Minibinder design against a Ligilactobacillus GHKL domain-containing protein

Target, a GHKL domain-containing protein from Ligilactobacillus (possibly a single domain of it): MEIEINDDVTVQYTRLLDAVRILSILLDNAIEAALESKEPRLLVAYIKDADIERVIIENSTKVGRVEIAPLFKENYTTKSGNRGQGLATVKRLIGHYPNVSLKTSSSDYTFTQELVLNKEEKR

Starting minibinder: MEVEVQIGRKVYRLRREGNNIILEVRDPRSPRDRWEVVIRIEIPGEGDPAAEALADFVWEKVLELLREAAEIVEREARRRR

Computed backbone of the complex, before any changes:
């Protein structure tokens, strides 16, 4: 009982820590970008539809369209310190979870990141 | 709900209207000393427990960032004298 409970709790805690870290990085990036824009705004939405959960983070940007590919390069950042670790870290963390993906797009002075969690049964 | 954080000479106020989170700033030494909006954060789905939990998470994250910024500014002010 103790071993089984500890293993299950450890797996759930590890998933929670990764989720918190992923969301924190996405929010840090979104808030920083929004604060550099003319009219700072941020939208954070949670949508659940059957087996799919989505967290959508949409922020205003200084430029009309942010180039996506450079954002995923290791060590790319406009910040100092580890807080500036960017979407490369998010991509690495997500890679541990085959049921999680990140969609990124930008247009019209808006940057949108959609974290998609497909809650398919393990069995 | 609201919390004020002083960062250098400026005062920041983080307040909540349902799930919406508004960050404002004022500069007491400025001739134009009034609350001005820094950013509006919208979390739709008031009443939905998941959306409210997300709003709580965003609130704590922004507050953490404000307090960290205040500490950095105070540390830099002490080094410069």
């Amino acid at each position: 009982m103790e071993i089984e409970i500890n293993d299950d709790v450890t797996v759930q805690y590890t998933r929670l820590l990764d989720a918190v870290r992923i969301l924190s990085i996405l929010l840090d990036n979104a808030i920083e970008a929004a604060l550099e824009s003319k009219e700072p705004r941020l939208l954070v939405a949670y949508i659940k539809d059957a087996d799919i959960e989505r967290v959508i983070i949409e922020n205003s940007t200084k430029v009309g369209r942010v180039e996506i590919a450079p954002l995923f390069k290791e060590n790319y950042t406009t910040k100092s310190g580890n807080r500036g670790q960017g979407l490369a870290t998010v991509k690495r963390l997500i890679g541990h979870y085959p049921n999680v993906s990140l969609k990124t797009s930008s247009s019209d002075y808006t940057f949108t990141q959609e974290l998609v969690l497909n809650k398919e049964e393990k069995r | 709900m609201e919390v004020e954080v002083q960062i250098g000479r400026k005062v920041y106020r983080l307040r909540r209207e349902g799930n919406n989170i508004i960050l404002e700033v004022r500069d007491p030494r400025s001739p134009r000393d009034r609350w001005e909006v820094v950013i509006r954060i919208e979390i739709p789905g008031e009443g939905d427990p998941a959306a409210e939990a997300l709003a709580d998470f965003v609130w704590e994250k922004v507050l953490e960032l404000l307090r960290e910024a205040a500490e950095i500014v105070e540390r830099e002010a002490r080094r410069r004298r």

All structures and effects on binding described here were computed, and none was measured in an experiment.

Mutant 1. Swapping p.Glu42Lys and p.Phe57Arg into the starting design was predicted to weaken binding sharply. The binder's strand residue Glu42 had made backbone hydrogen bonds with target Leu42 and Val44, while its helix residue Phe57 had rested on target Val20, Leu23 and Leu27. No reliable complex emerged. A charged arginine probably suited that nonpolar patch poorly, though the swaps were not tested separately.

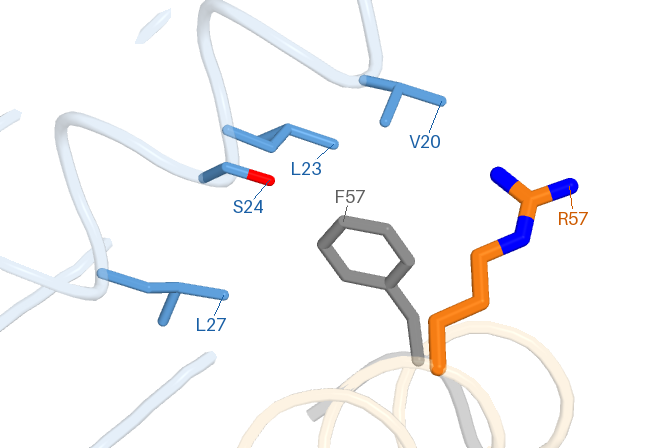
The p.Phe57Arg swap, overlaid on the earlier pose near target Val20, Leu23 and Leu27, with the old side chain gray, the new one orange and target residues blue. Throughout, dashed lines are the polar contacts of just the one model drawn; the text goes by what most predictions agree on, which may be fewer bonds.

Mutant 2. The combination of p.Pro44Leu, p.Leu54Tyr and p.Val62Ile was expected to hurt badly. Pro44, on the binder's strand, had lain against target Leu43 and Ala45. On its helix, Leu54 had covered target Val44, Ala45 and Tyr46, and Val62 had grazed target Ile31. The mutant could not be placed with confidence. Tyrosine may have been too large for the space leucine filled.

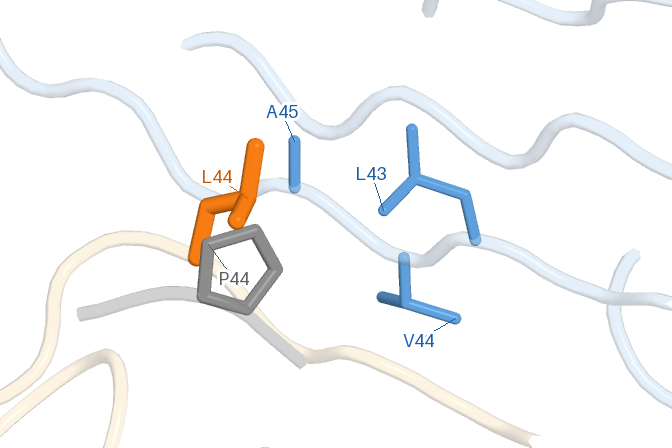
The p.Pro44Leu swap with target Leu43, Val44 and Ala45.

Mutant 3. With p.Arg40Ile, p.Val62Trp and p.Glu68Asp, the design was expected to be a much weaker binder. The new Trp62 reached target Ile31 and Leu35, but Ile40 lacked Arg40's backbone hydrogen bond to target Leu42, and the shorter Asp68 lost Glu68's salt bridge to target Arg83. Binder Ile39, Phe57 and Lys61 also lost contact with target Leu35, Val20 and Ser24, respectively. Such scattered losses suggested that the binder had shifted, perhaps to accommodate the tryptophan.

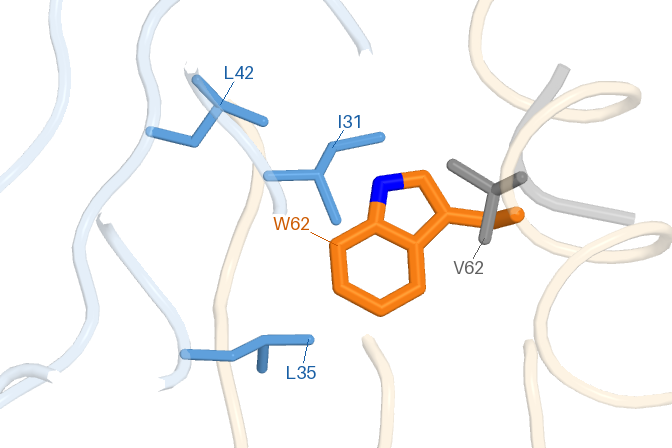
The p.Val62Trp swap with target Ile31, Leu35 and Leu42.

Mutant 4. The neighbouring strand swaps p.Ile41Trp and p.Glu42Tyr were predicted to be severely damaging. Binder Ile41 had sat against target Leu42, next to the backbone pairing made by binder Glu42. With aromatic rings at both positions, no dependable binding mode was found. Paired strands must lie close together, and the added bulk may have held them apart.

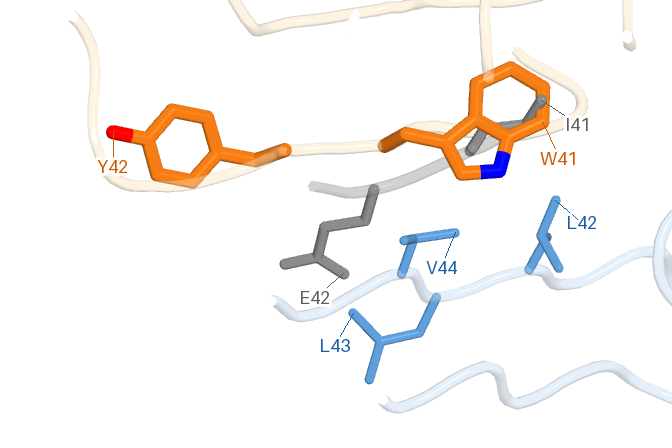
The p.Ile41Trp and p.Glu42Tyr swaps with target Leu42, Leu43 and Val44.

Mutant 5. Together, p.Pro44Gly, p.Asp48Ser and p.Val58Leu were predicted to weaken binding greatly. Binder Pro44 had contacted target Leu43 and Ala45, Asp48 had only brushed target Tyr46, and Val58 had nestled against target Leu27 and Val44. The mutant's placement was uncertain. Glycine could have loosened the strand, or leucine could have crowded the helix away from the target.

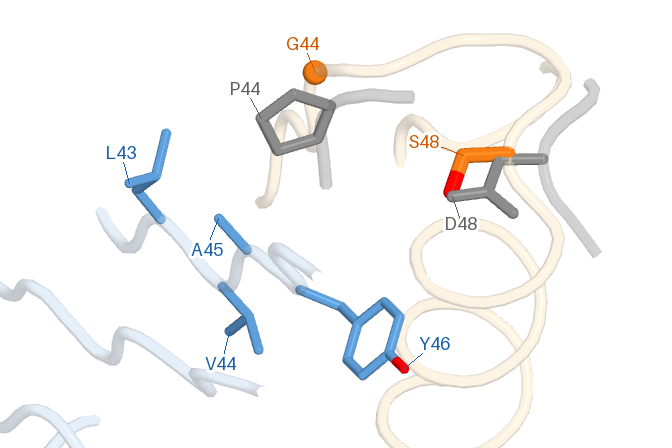
The p.Pro44Gly and p.Asp48Ser swaps, overlaid on the earlier pose near target Leu43, Val44, Ala45 and Tyr46.

Mutant 6. Introducing p.Ile41Val, p.Glu42Phe and p.Ala50Arg was expected to hurt considerably. Val41 still met target Leu42, and Phe42 kept the backbone pairing while adding contact with target Leu43. Arg50, on the binder's helix, stayed against target Tyr46 and gained a salt bridge to target Glu53. Elsewhere, binder Pro44 lost target Leu43 and binder Leu54 lost target Ala45. These modest changes did not explain so large a drop.

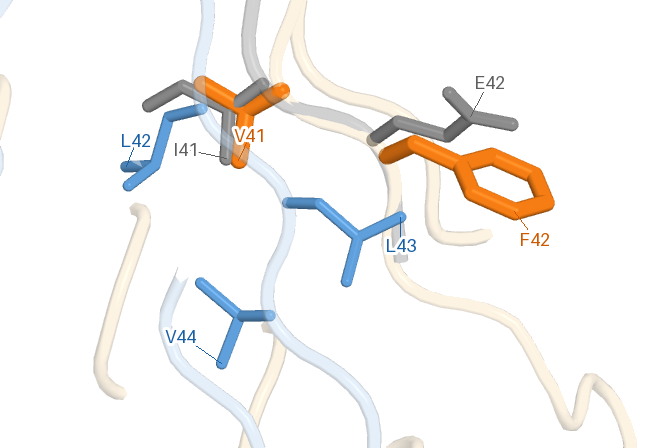
The p.Glu42Phe and p.Ile41Val swaps with target Leu42, Leu43 and Val44.

Mutant 7. The pair p.Ile41Tyr and p.Glu68Gln was expected to give a far weaker binder. A large ring again replaced the isoleucine that had touched target Leu42, and neutral glutamine removed the charge that had paired with target Arg83. No credible complex was obtained, and either swap could have been responsible.

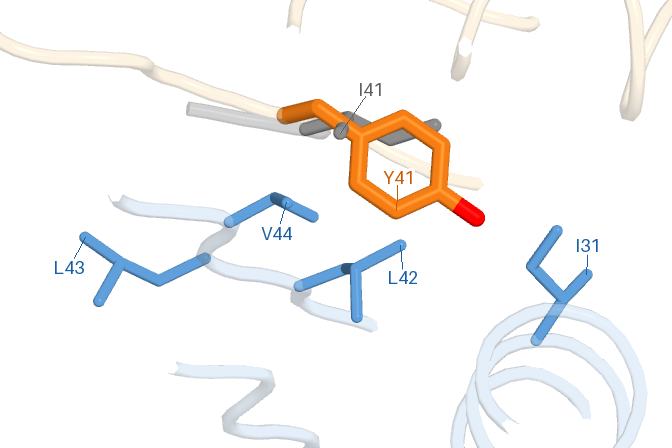
The p.Ile41Tyr swap, overlaid on the earlier pose near target Ile31, Leu42, Leu43 and Val44.

Mutant 8. Combining p.Ile41Trp with p.Phe57Met was predicted to be highly damaging. The swaps altered the binder's contacts with target Leu42 and with the Val20, Leu23 and Leu27 patch, and left no well-defined complex. Methionine was still nonpolar but lacked phenylalanine's broad, rigid face. Every aromatic residue tried at binder position 41 had now accompanied a large predicted loss, hinting at limited room there.

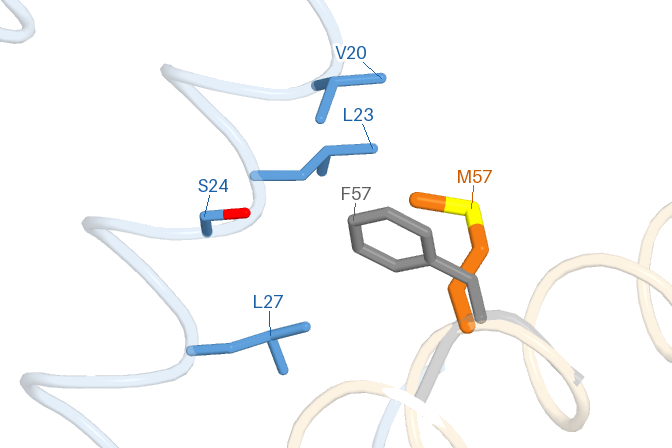
The p.Phe57Met swap, overlaid on the earlier pose near target Val20, Leu23, Ser24 and Leu27.

Mutant 9. The helix swaps p.Leu54Phe and p.Glu68Leu were predicted to weaken binding drastically. Binder Leu54 had fitted against target Val44, Ala45 and Tyr46, and Glu68 had paired with target Arg83. The mutant did not dock convincingly. Phenylalanine, like tyrosine before it, may have overfilled position 54, while leucine could not form a salt bridge.

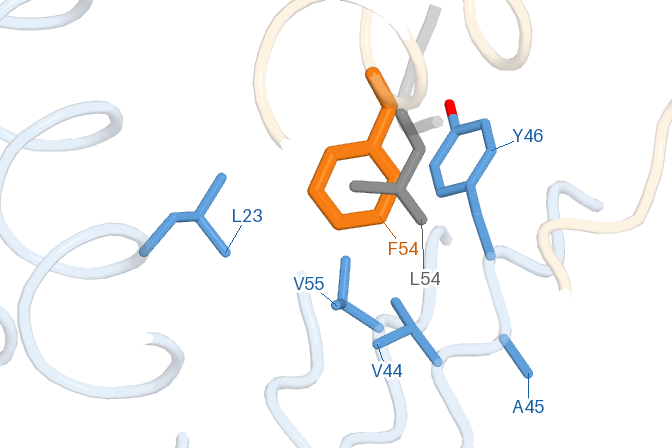
The p.Leu54Phe swap with target Leu23, Val44, Ala45, Tyr46 and Val55.

Mutant 10. Making p.Ala50Phe and p.Phe57Gln was expected to hurt a great deal. A large ring replaced the small binder Ala50 beside target Tyr46, and a polar amide replaced the ring that had covered target Val20, Leu23 and Leu27. The modelled arrangement was unreliable. Crowding at the first site and poorer nonpolar packing at the second were both plausible causes.

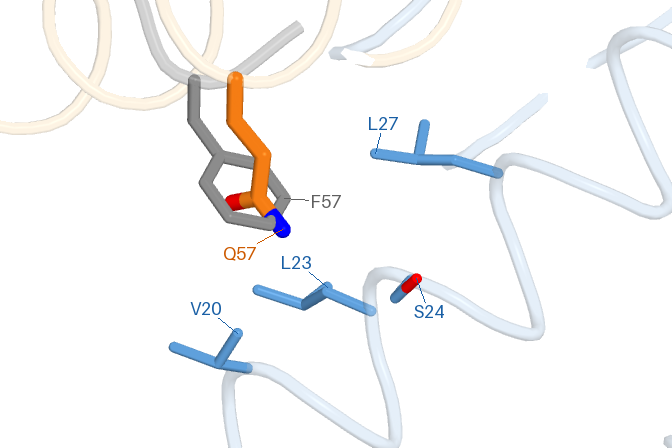
The p.Phe57Gln swap with target Val20, Leu23, Ser24 and Leu27.

Mutant 11. The swaps p.Pro44Arg and p.Ala51Ile were predicted to strengthen binding. Arg44 kept proline's contacts with target Leu43 and Ala45 and added backbone hydrogen bonds to target Val44 and Tyr46. Proline has no backbone NH to donate, so replacing it probably allowed the strand pairing to extend. On the binder's helix, Ile51 reached target Tyr46, which Ala51 had not steadily touched, while Leu54 lost that contact. This mutant replaced the starting sequence as the working design.

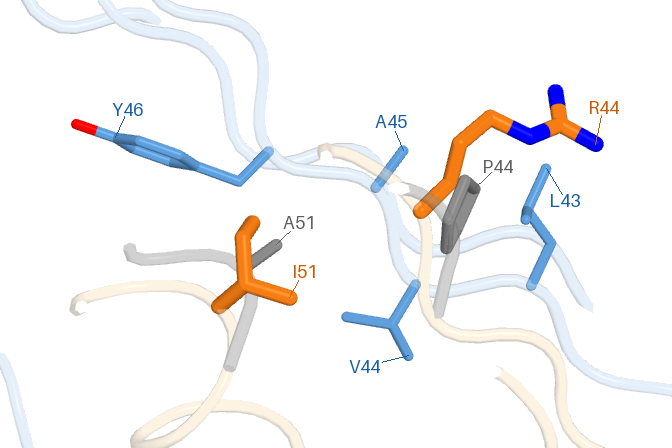
The p.Pro44Arg and p.Ala51Ile swaps with target Leu43, Val44, Ala45 and Tyr46.

Mutant 12. In the new working design, p.Glu42Phe, p.Arg44Glu and p.Ile51Ala were predicted to be tolerated, with little net change. Phe42 kept its backbone bonds but lost the contact Glu42 now made with target Leu43. Glu44 reproduced the contacts of Arg44 despite its opposite charge, Ala51 only skimmed target Tyr46, and binder Leu54 picked up target Val55. The previous gain therefore seemed to rest on the backbone at position 44 more than on arginine or Ile51. Leucine and glycine there may have been undermined by their companion swaps. The working design was kept.

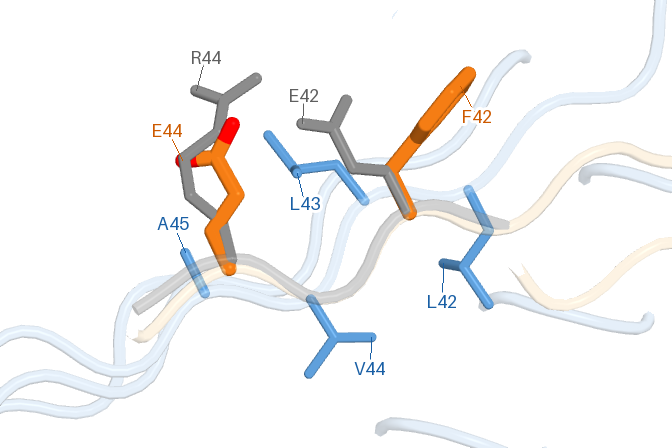
The p.Arg44Glu and p.Glu42Phe swaps with target Leu42, Leu43, Val44 and Ala45.

Mutant 13. A design carrying p.Phe57Tyr, p.Val58Ile and p.Lys61Leu was expected to be a far weaker binder. Tyr57 held target Val20 and Leu27 but lost Leu23 and Ser24. Ile58 added target Val44 to its contact with Leu27, while binder Ile43 lost target Val44. Lys61 had hydrogen-bonded to target Ser24 and formed a salt bridge with Asp28, whereas Leu61 touched only target Leu27. Leaving those polar target residues without their partner probably contributed.

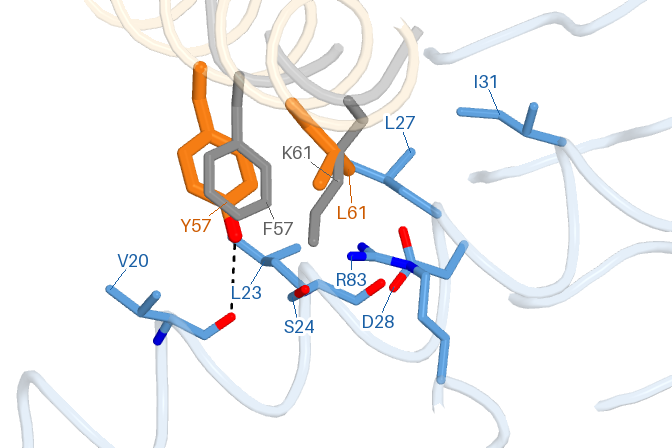
The p.Phe57Tyr and p.Lys61Leu swaps with target Val20, Leu23, Ser24, Leu27 and Asp28.

Mutant 14. The pair p.Gly45Val and p.Lys61Arg was expected to neither help nor hurt. Val45, at the end of the binder's strand, firmed up glycine's slight contact with target Tyr46. Arg61 kept the salt bridge to target Asp28 and touched Ser24 and Leu27, but it lost the hydrogen bond to Ser24 and approached the like charge of target Arg83. Binder Ile43 again lost target Val44. Gains and losses may have cancelled, and neither swap was retained.

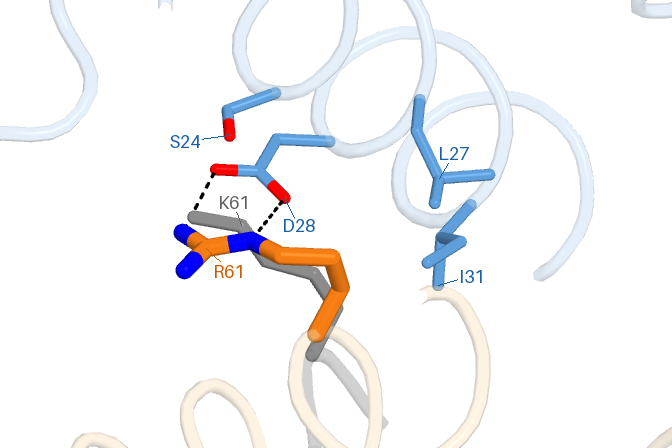
The p.Lys61Arg swap with target Ser24, Leu27, Asp28 and Ile31.

Mutant 15. Applying p.Val38Leu and p.Phe57Ala was predicted to weaken binding. Leu38 on the binder's strand, like the valine before it, hardly reached target Leu35 and Pro40. Phe57 had spread across target Val20, Leu23, Ser24 and Leu27, whereas Ala57 merely grazed Leu27. Uncovering this largely nonpolar patch was the likelier cause.

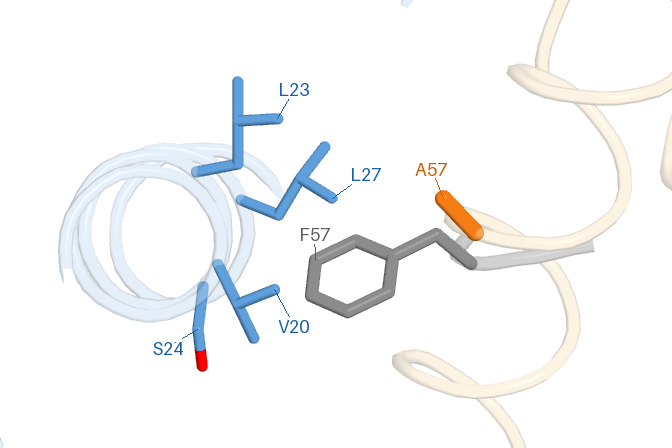
The p.Phe57Ala swap with target Val20, Leu23, Ser24 and Leu27.

Mutant 16. The set p.Arg40Ala, p.Leu54Lys and p.Val58Lys was predicted to be very damaging. Binder Arg40 had bonded through its backbone to target Leu42, while Leu54 and Val58 had leaned on target Val44 and Leu27, respectively. No trustworthy complex resulted. Burying lysines against nonpolar residues would strip water from their charges, a likely cost here.

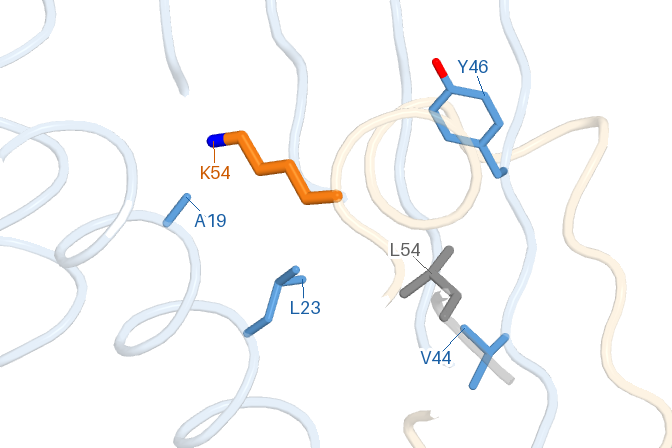
The p.Leu54Lys swap, overlaid on the earlier pose near target Ala19, Leu23, Val44 and Tyr46.

Mutant 17. Together, p.Glu46Thr, p.Lys61Gln and p.Leu65Phe were expected to help. In the binder's loop, Glu46 had made no lasting contact, but Thr46 formed backbone hydrogen bonding with target Tyr46, bonded to the backbone of target Lys48 and lay against that residue. Gln61 traded the salt bridge with target Asp28 for a hydrogen bond and touched target Leu27 and Ser24, though it no longer hydrogen-bonded to the serine. Phe65 extended leucine's contact with target Ile31 to Glu32 and Leu35. Binder Ile43 lost target Val44, and Phe57 lost target Val20. Longer strand pairing and wider helix coverage may both have contributed, and all three swaps entered the working design.

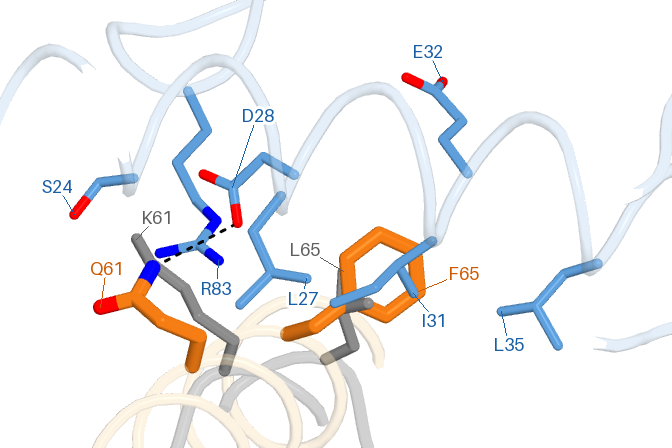
The p.Lys61Gln and p.Leu65Phe swaps with target Ser24, Leu27, Asp28, Ile31, Glu32 and Leu35.

Mutant 18. Adding p.Ile39Glu, p.Glu42Asp and p.Glu64Trp was predicted to weaken binding severely. Binder Ile39 had tucked against target Leu35, Pro40 and Arg41, Glu42 had paired with the target's strand, and Glu64 had scarcely reached target Arg83. The mutant had no convincing position on the target. Glutamate probably suited the mostly nonpolar site at 39 poorly, and aspartate tends to destabilize strands. The working design stayed unchanged.

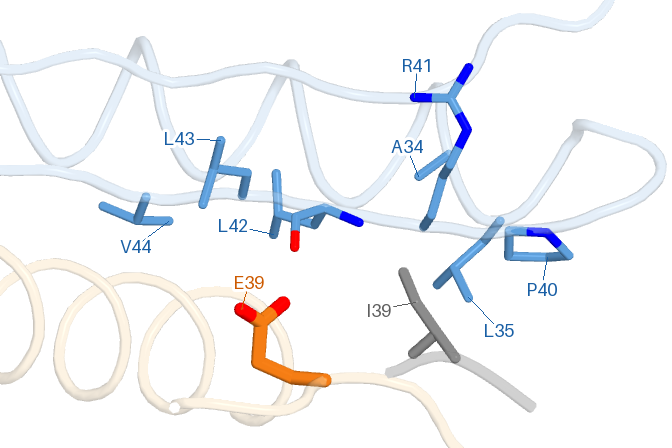
The p.Ile39Glu swap, overlaid on the earlier pose near target Ala34, Leu35, Pro40, Arg41 and Leu42.

The best design overall was mutant 17, which carried p.Pro44Arg, p.Glu46Thr, p.Ala51Ile, p.Lys61Gln and p.Leu65Phe. Its interface was modelled with confidence, and it was expected to be a stronger binder than the starting design.

Final sequence: MEVEVQIGRKVYRLRREGNNIILEVRDPRSPRDRWEVVIRIEIRGTGDPAIEALADFVWEQVLEFLREAAEIVEREARRRR

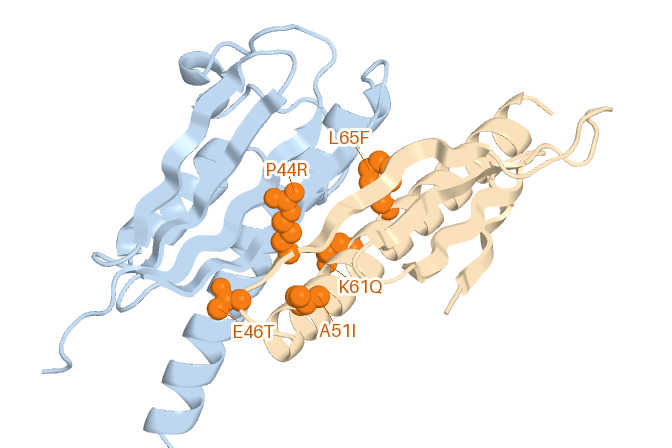
The whole final complex, with the target pale blue, the binder pale orange and side chains that differ from the start shown as orange spheres.

The predictions favored a binder that paired a strand with the target's strand from Leu42 to Tyr46 and laid a helix over the adjoining nonpolar surface. Binder positions 40, 42, 44 and 46 supplied the backbone hydrogen bonds. Side chains there had some latitude, with glutamate or phenylalanine serving at 42 and arginine or glutamate at 44, while Thr46 carried the contact on to target Lys48. Isoleucines at binder positions 39 and 41 suited target Leu35, Pro40 and Leu42.

On the binder's helix, the predictions favored a small Ala50 by target Tyr46, compact aliphatic Leu54 and Val58 over target Val44, Ala45 and Leu27, Phe57 on target Leu23 and Leu27, and Phe65 on target Ile31 and Leu35. Target Asp28 was best met by a hydrogen-bond donor at binder position 61, whether glutamine, lysine or arginine, and target Arg83 by Glu68.

Choices to avoid at binder positions were proline at 44, aromatic bulk at 41, 54 or 62, charges at 39, 54, 57 or 58, and the loss of Phe57 or Glu68. Because every mutant combined several swaps, these preferences remained inferences from the predicted trends.